Interviewer: The target is a DUF2116 family Zn-ribbon domain-containing protein from Sphingobacteriaceae: MEKKFCLACSALIRGRSDKRFCDDGCRNAHNNKINSAPNNFVRHINTTLRRNRRILEGLLGNEKILKISRENLLKTGLDMDYFTNQLCNAKGQVYFFVYEFGYLSIERDHFLLVRQQLPLSVS

The starting minibinder is: SPFRLYLDFFDILADIGATPADVRRLYREEMRAIERDRSLSEAQKREYRRGAREAFRVVMREVRRNQ

The two are predicted to dock like this:
């Protein structure tokens, strides 16, 4: 009548309670499995952000400002879909920031790369 | 026009806090980039260099005024 199966390993459980797992090991394995996909997604985003930051830092070197073509920027493997924030100044120009490093689209398919301490406006 | 293009570029540099040394460096780099640009005719190179030079003069005059 009351056949219960472990949610982790599918083994039959002796049914005298609301028991859902054979033991703490099965419970832990099930909870780890359920949580692994969201954690992997967060880890992927964080890894991509760190890689993007390293790319921008490497391109700038010791300079605070660098002009680079879109083509050469993309060849570095920078993923422009992943940034920490964006800011729009009063002139409508949009800056994308990966932590302390920013990139801004400019004319003729080029970008400006910038290092922290930017004059930022919030409008 | 190339003059407007470079005025806008230098204006962006001012907004992000470029020093006079940064502006001079990026101007010199741009003049070299124009010279090396094989997609531009010699007439276009002259036009772009002239526009960049005039925009640079305007920006450097403004930088001095704000000191």
């Amino acid at each position: 009548m009351e056949k219960k199966f472990c949610l982790a390993c599918s083994a039959l459980i002796r049914g005298r309670s609301d028991k859902r797992f054979c033991d703490d090991g099965c419970r832990n394995a099930h909870n780890n499995k359920i949580n692994s996909a969201p954690n992997n997604f967060v880890r992927h985003i964080n890894t991509t952000l760190r890689r993007n930051r390293r790319i921008l830092e490497g391109l700038l070197g010791n300079e605070k400002i660098l002009k680079i073509s879109r083509e050469n920027l993309l060849k570095t493997g920078l993923d422009m879909d992943y940034f920490t924030n964006q800011l729009c100044n009063a002139k409508g120009q949009v800056y994308f920031f990966v932590y302390e490093f920013g990139y801004l689209s400019i004319e003729r398919d080029h970008f400006l790369l910038v290092r922290q301490q930017l004059p930022l406006s919030v409008s | 026009s190339p003059f407007r293009l470079y005025l806008d570029f230098f204006d962006i540099l001012a907004d992000i806090g470029a020093t006079p040394a940064d502006v001079r460096r990026l101007y010199r780099e741009e003049m070299r980039a124009i010279e090396r640009d094989r997609s531009l005719s010699e007439a276009q190179k002259r036009e772009y260099r002239r526009g960049a030079r005039e925009a640079f003069r305007v920006v450097m005059r403004e930088v001095r005024r704000n000191q």

Designer: All structures and binding effects here are computed, not measured.

Interviewer: L13A+L26F in the binder: good idea or bad idea for binding?

Designer: Good idea; predicted affinity rises, and this mutant becomes the reference. Binder position 13, on the first helix, trades target L112 for I65, which F26 on the second helix also touches, as the leucine did. The pose shifts. A smaller side chain may make room for the larger ring, but neither swap is tested alone.

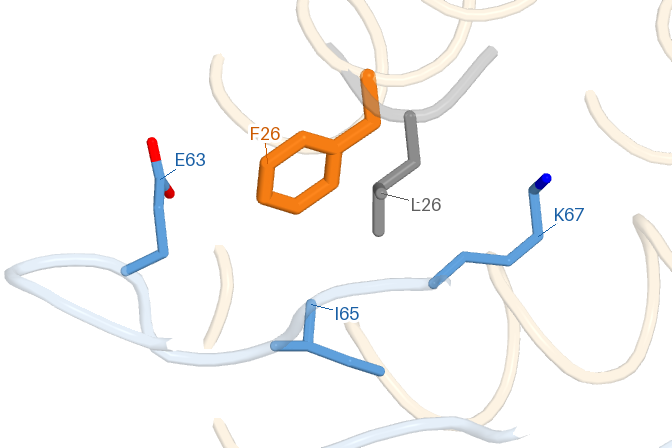
L26F beside target E63, I65 and K67, with the old side chain gray, the new one orange and target residues blue. Only one of the repeated predictions is pictured each time, with dashes for its possible hydrogen bonds; some don't hold up in repeat predictions, and the text doesn't count them.

Interviewer: Which direction does binding move with I12F+G17Y?

Designer: Sharply downward in the prediction, with no reliable bound arrangement. In the reference, binder I12 rests on target I65 and L112, while loop residue G17 hydrogen-bonds through its backbone to target K64. Two bulky rings may crowd this close approach.

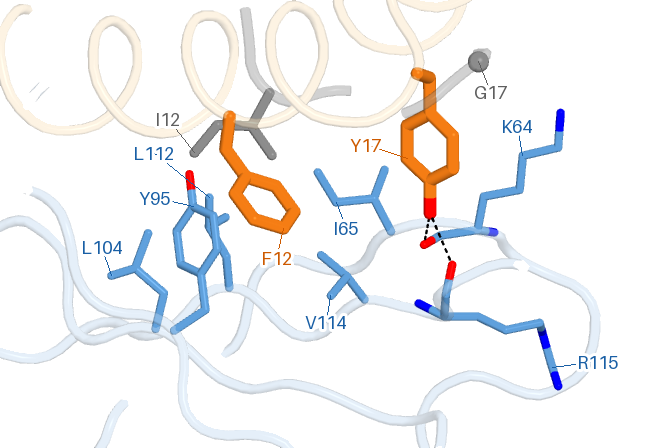
I12F+G17Y among target residues including K64, I65 and L112.

Interviewer: How would binding shift if the binder took on R25K+Y48E?

Designer: It would likely weaken, the prediction says. Binder position 25 keeps its salt bridge to target E63. On the third helix, Y48 hydrogen-bonds to and lies against target R108, whereas E48 forms a salt bridge with it. Charge pairing may not make up for the lost ring, though the lysine could also contribute.

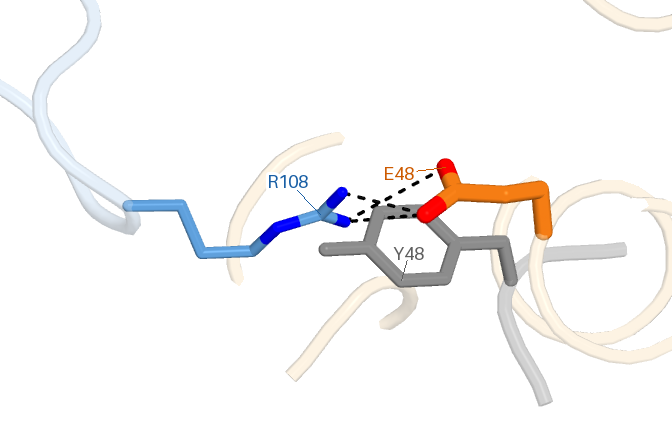
Y48E beside target R108.

Interviewer: So if I introduce R4H+E30L, does binding go down?

Designer: Yes, predicted binding drops steeply, and the binder's placement becomes uncertain. Its R4 normally touches target E107, and its E30 forms a salt bridge with target K67. Leucine cannot pair with that charge, which may be part of the cost.

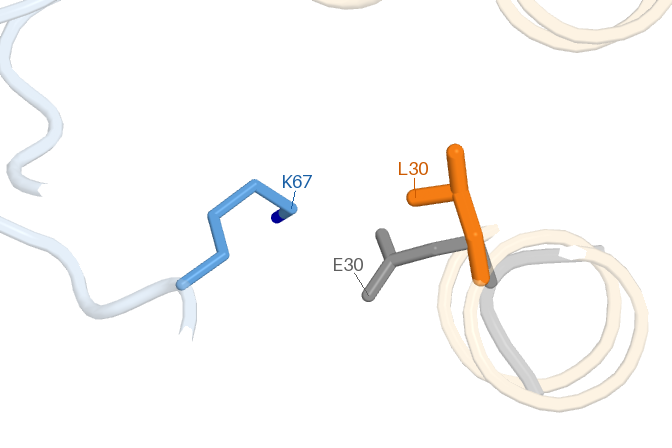
E30L near target K67, with the mutant laid onto the reference pose.

Interviewer: Is L5R+A18W a good idea or a bad one?

Designer: A bad one; modelled binding falls greatly, with no convincing complex. Binder L5 sits against target I106 and H110, while A18 in the loop only grazes target K64. Arginine puts charge into a largely nonpolar contact, and tryptophan may be too big for the loop.

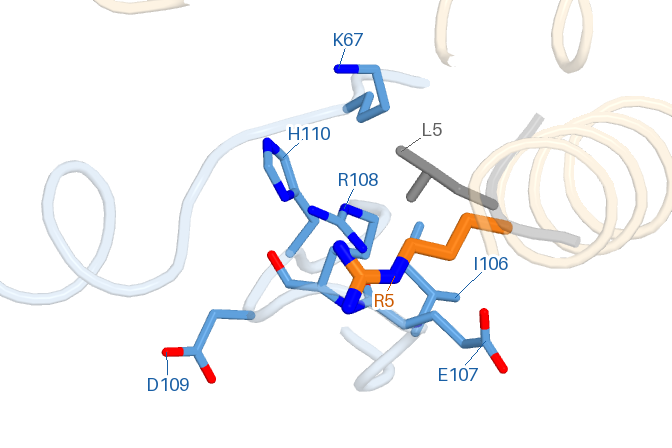
L5R overlaid on the reference pose, near target I106, E107 and H110.

Interviewer: Which way does binding go with I12D+I16E+F56H?

Designer: Far downward, as computed, and no dependable pose emerges. Binder I12 and I16 together cover target K64, I65, L112 and V114. Burying carboxylates against that mostly greasy surface is probably costly. Binder F56 has no lasting target contact, so any effect there may come through the fold.

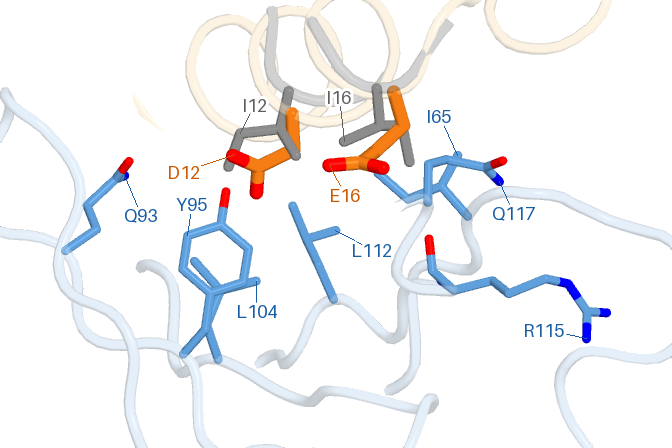
I12D+I16E laid onto the reference pose, near target I65, Y95 and L112.

Interviewer: What would happen to binding with D11T+D22E+Q44E?

Designer: It is predicted to strengthen, and all three swaps join the reference. Binder D22 has no stable partner, but the longer E22 lies along target K64 and forms a salt bridge. Binder position 11 gives up its bridge to target K91, position 44 stays out of contact, and binder I12 gains target L104. The glutamate's reach is a plausible contributor, though it isn't isolated.

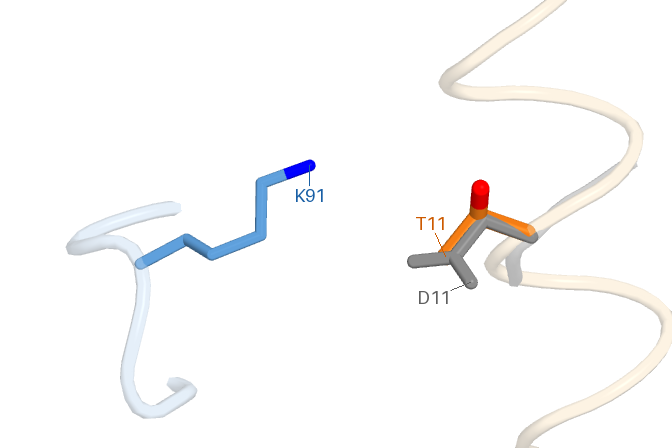
D11T beside target K91.

Interviewer: If I introduce R4Y+D8Y+F9Y, does binding go down?

Designer: Yes, the predicted drop is large. Binder position 4 loses target E107, while Y8 keeps a hydrogen bond to target Q93. Position 9 holds target L112 but exchanges I65 and K67 for I106. Binder S1, P2 and L5 also lose contacts, so despite gains elsewhere, the tyrosines may displace the start of the helix.

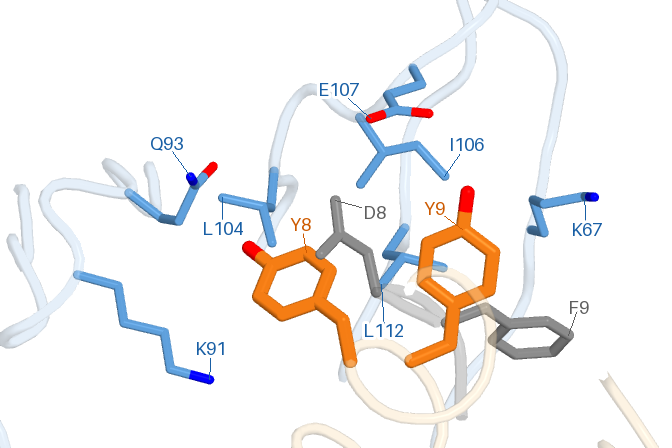
D8Y+F9Y with target residues including K67, Q93, I106 and L112.

Interviewer: S1E+A13E: good idea or bad idea?

Designer: Bad idea; expected binding is much weaker, and the docking is unresolved. Binder S1 makes a backbone hydrogen bond to target E107, and binder A13 nestles against target I65. One glutamate would face a like charge and the other a hydrophobic side chain, so either could be responsible.

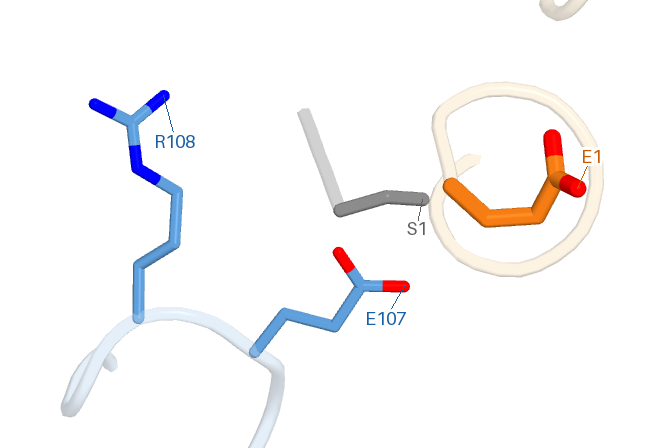
S1E near target E107 and R108.

Interviewer: Which direction does binding take with E22D+F26L?

Designer: Downward, by the prediction. Both swaps restore starting residues. Binder D22 still pairs with target K64 but no longer lies against it, and L26 only brushes target I65, where the phenylalanine sits snugly. Binder E30 also loses its packing against target K67. The second helix seems to benefit from longer side chains here.

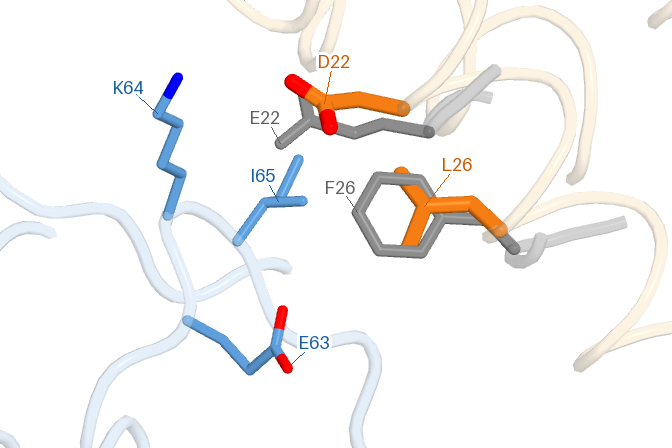
E22D+F26L beside target E63, K64 and I65.

Interviewer: How would binding respond to L5S+D8P+F26Q?

Designer: It would likely weaken greatly; the modelling finds no trustworthy pose. In the reference, binder L5 meets target I106 and H110, D8 hydrogen-bonds to target Q93, and F26 covers target I65. Two hydrophobic residues turn polar, and proline might distort the helix at this spot.

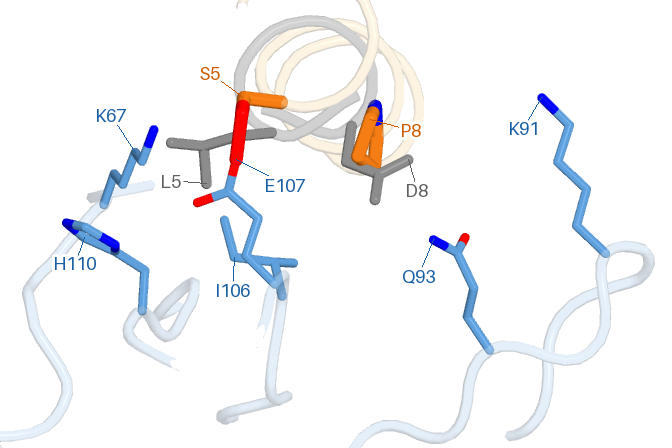
L5S+D8P near target Q93, I106 and H110.

Interviewer: So with F26R+E30D, does binding go down?

Designer: Yes, it is predicted to fall a long way, leaving no clear binding mode. Arginine replaces the ring on target I65, bringing positive charge near target K67. Meanwhile, aspartate may be too short to keep binder E30's salt bridge to that lysine.

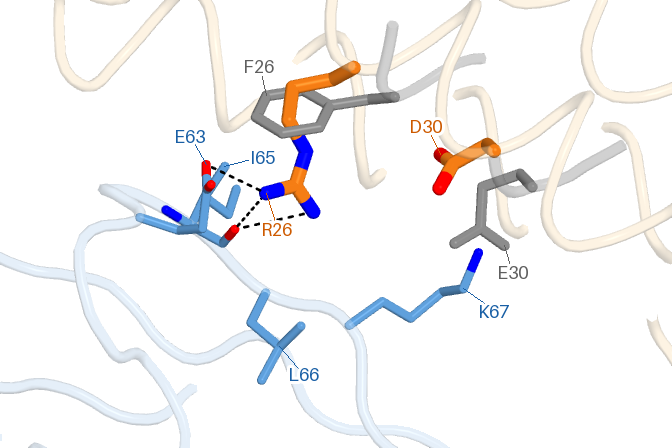
F26R+E30D with target E63, I65, L66 and K67.

Interviewer: And I12P+E29R, good idea or bad?

Designer: Good; computed affinity rises, making this the reference. Binder P12 keeps target L104 and L112 and exchanges I65 for Y95. Binder E29 has no regular partner, whereas R29 forms a salt bridge with target E63. The pose shifts: binder S1, P2 and R4 lose contacts, while F9 gains target I106 and T11 gains target K91. Proline usually strains a helix, but its compact ring may fit here, or the new charge pair may outweigh the strain.

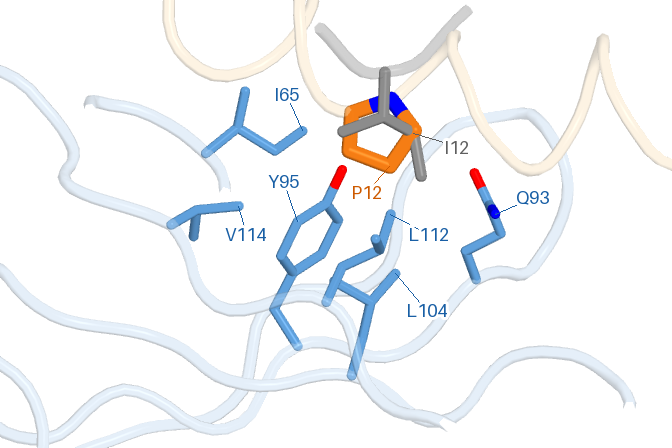
I12P among target residues including I65, Y95, L104 and L112.

Interviewer: Where does binding move with D8R+F9Q?

Designer: Downward in the model. Binder R8 keeps the backbone hydrogen bond to target Q93 and adds a salt bridge to E107. Binder Q9 hydrogen-bonds to target K67 but lacks the phenylalanine's contact with L112. Binder P12 and F26 lose hydrophobic contacts too, and the new polar links apparently don't compensate.

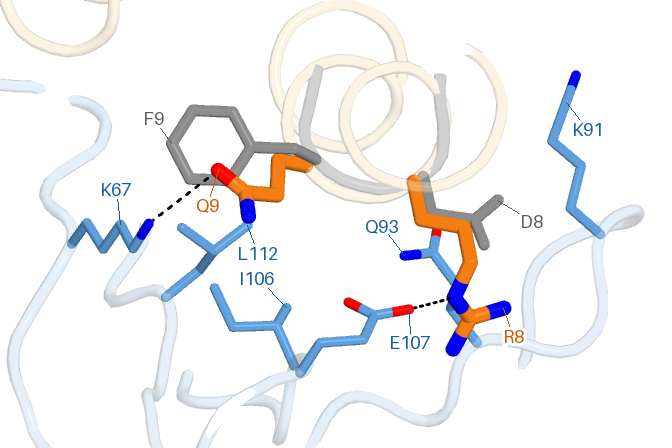
D8R+F9Q near target K67, Q93, E107 and L112.

Interviewer: How would binding shift with F9E+F26I+R29Y?

Designer: It is expected to weaken severely. Binder E9 pairs with target K67 and R108 but leaves L112. Binder F26 spans target I65, L66 and L112, whereas I26 scarcely reaches I65, and Y29 loses the bridge to target E63. Again, new charge pairs seem a poor trade for nonpolar coverage.

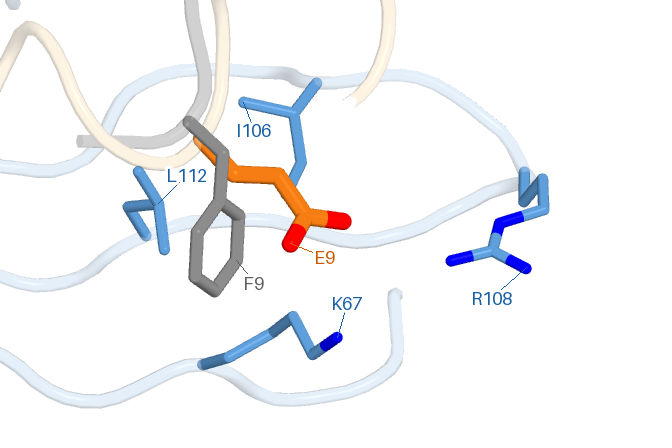
F9E with target K67, I106, R108 and L112.

Interviewer: If I make T11I+E22K+F26L, does binding go down?

Designer: Yes, heavily in the prediction, with no settled placement. Lysine turns binder E22's attraction to target K64 into probable repulsion, and leucine shrinks the hydrophobic contact at binder position 26. The effect of replacing T11, which touches target K91, can't be separated out.

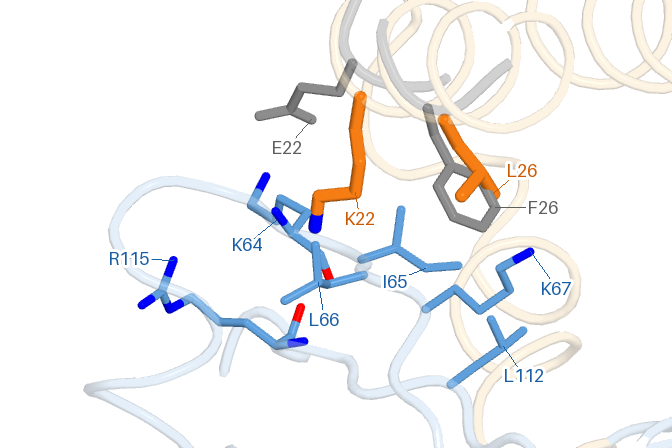
E22K+F26L superimposed on the reference pose, near target K64, I65, L66 and L112.

Interviewer: D8W+D15M: a good or a bad idea for binding?

Designer: Bad; predicted affinity is far lower, and no credible complex forms. Binder D15, on the first helix, hydrogen-bonds to target N89 and Y95, which methionine is poorly equipped to do. Tryptophan could also disturb binder position 8's backbone hydrogen bond to target Q93.

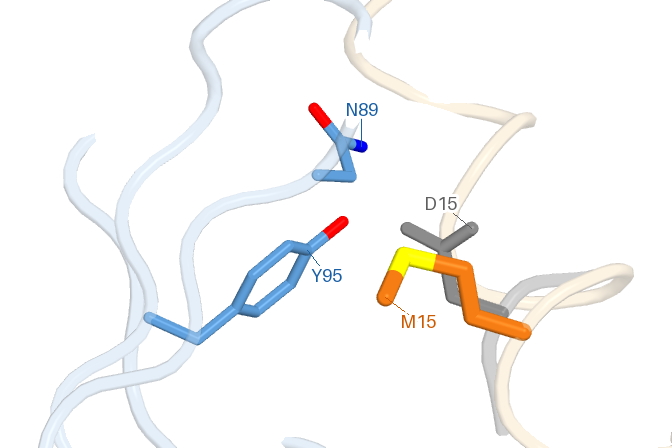
D15M beside target N89 and Y95.

Interviewer: Which direction does binding move with D8N+D15M+R25K?

Designer: Steeply downward as modelled, again without a reliable pose. The swaps at binder position 8, facing target Q93, and position 25, facing target E63, are chemically mild. That casts suspicion on losing binder D15's hydrogen bonds, although D15M never appears alone and R25K also occurs in another weaker mutant.

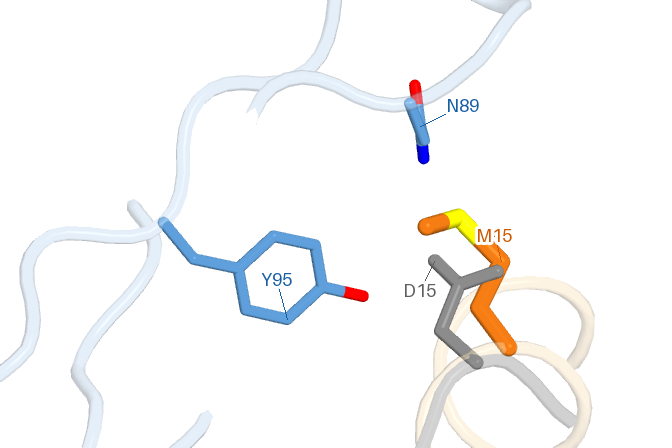
D15M with target N89 and Y95.

Interviewer: Which design comes out best overall?

Designer: The one carrying D11T+I12P+L13A+D22E+L26F+E29R+Q44E. It is predicted to bind far better than the start, with a confidently modelled interface. Its sequence is: SPFRLYLDFFTPAADIGATPAEVRRFYRREMRAIERDRSLSEAEKREYRRGAREAFRVVMREVRRNQ

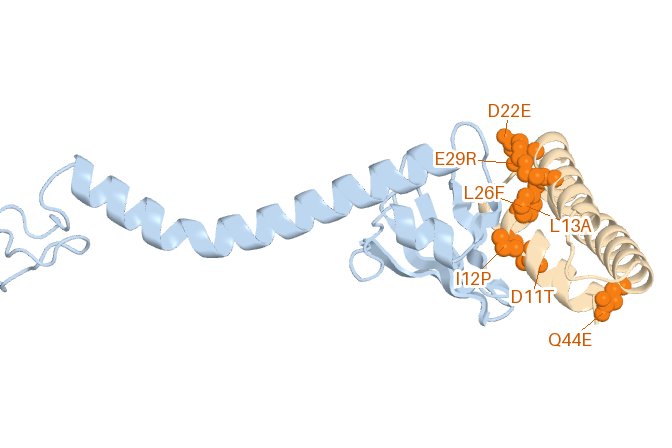
The whole final complex, with the target pale blue, the binder pale orange and side chains that differ from the start as orange spheres.

Interviewer: What does this target want from a binder?

Designer: The predictions favor a nonpolar center, supplied by two helices lying across the target's strands. Binder F9 covers target K67, I106 and L112, and binder F26 covers target I65, L66 and L112. Alongside those rings go a compact P12 against target Y95, L104 and L112, a small A13, and a hydrophobic I16 against target V114.

Around that center, they favor matched polar partners: binder D15 for target N89 and Y95, glutamates at 22 and 30 for target K64 and K67, arginines at 25 and 29 for target E63, and D37 for target R108.

They disfavor charged or polar residues in the center, a smaller side chain at binder position 26, aromatic bulk at 12 and 17, positive charge at 22, and losing the hydrogen bonds at 15. Every mutant combines swaps, so each preference for a single position remains an inference.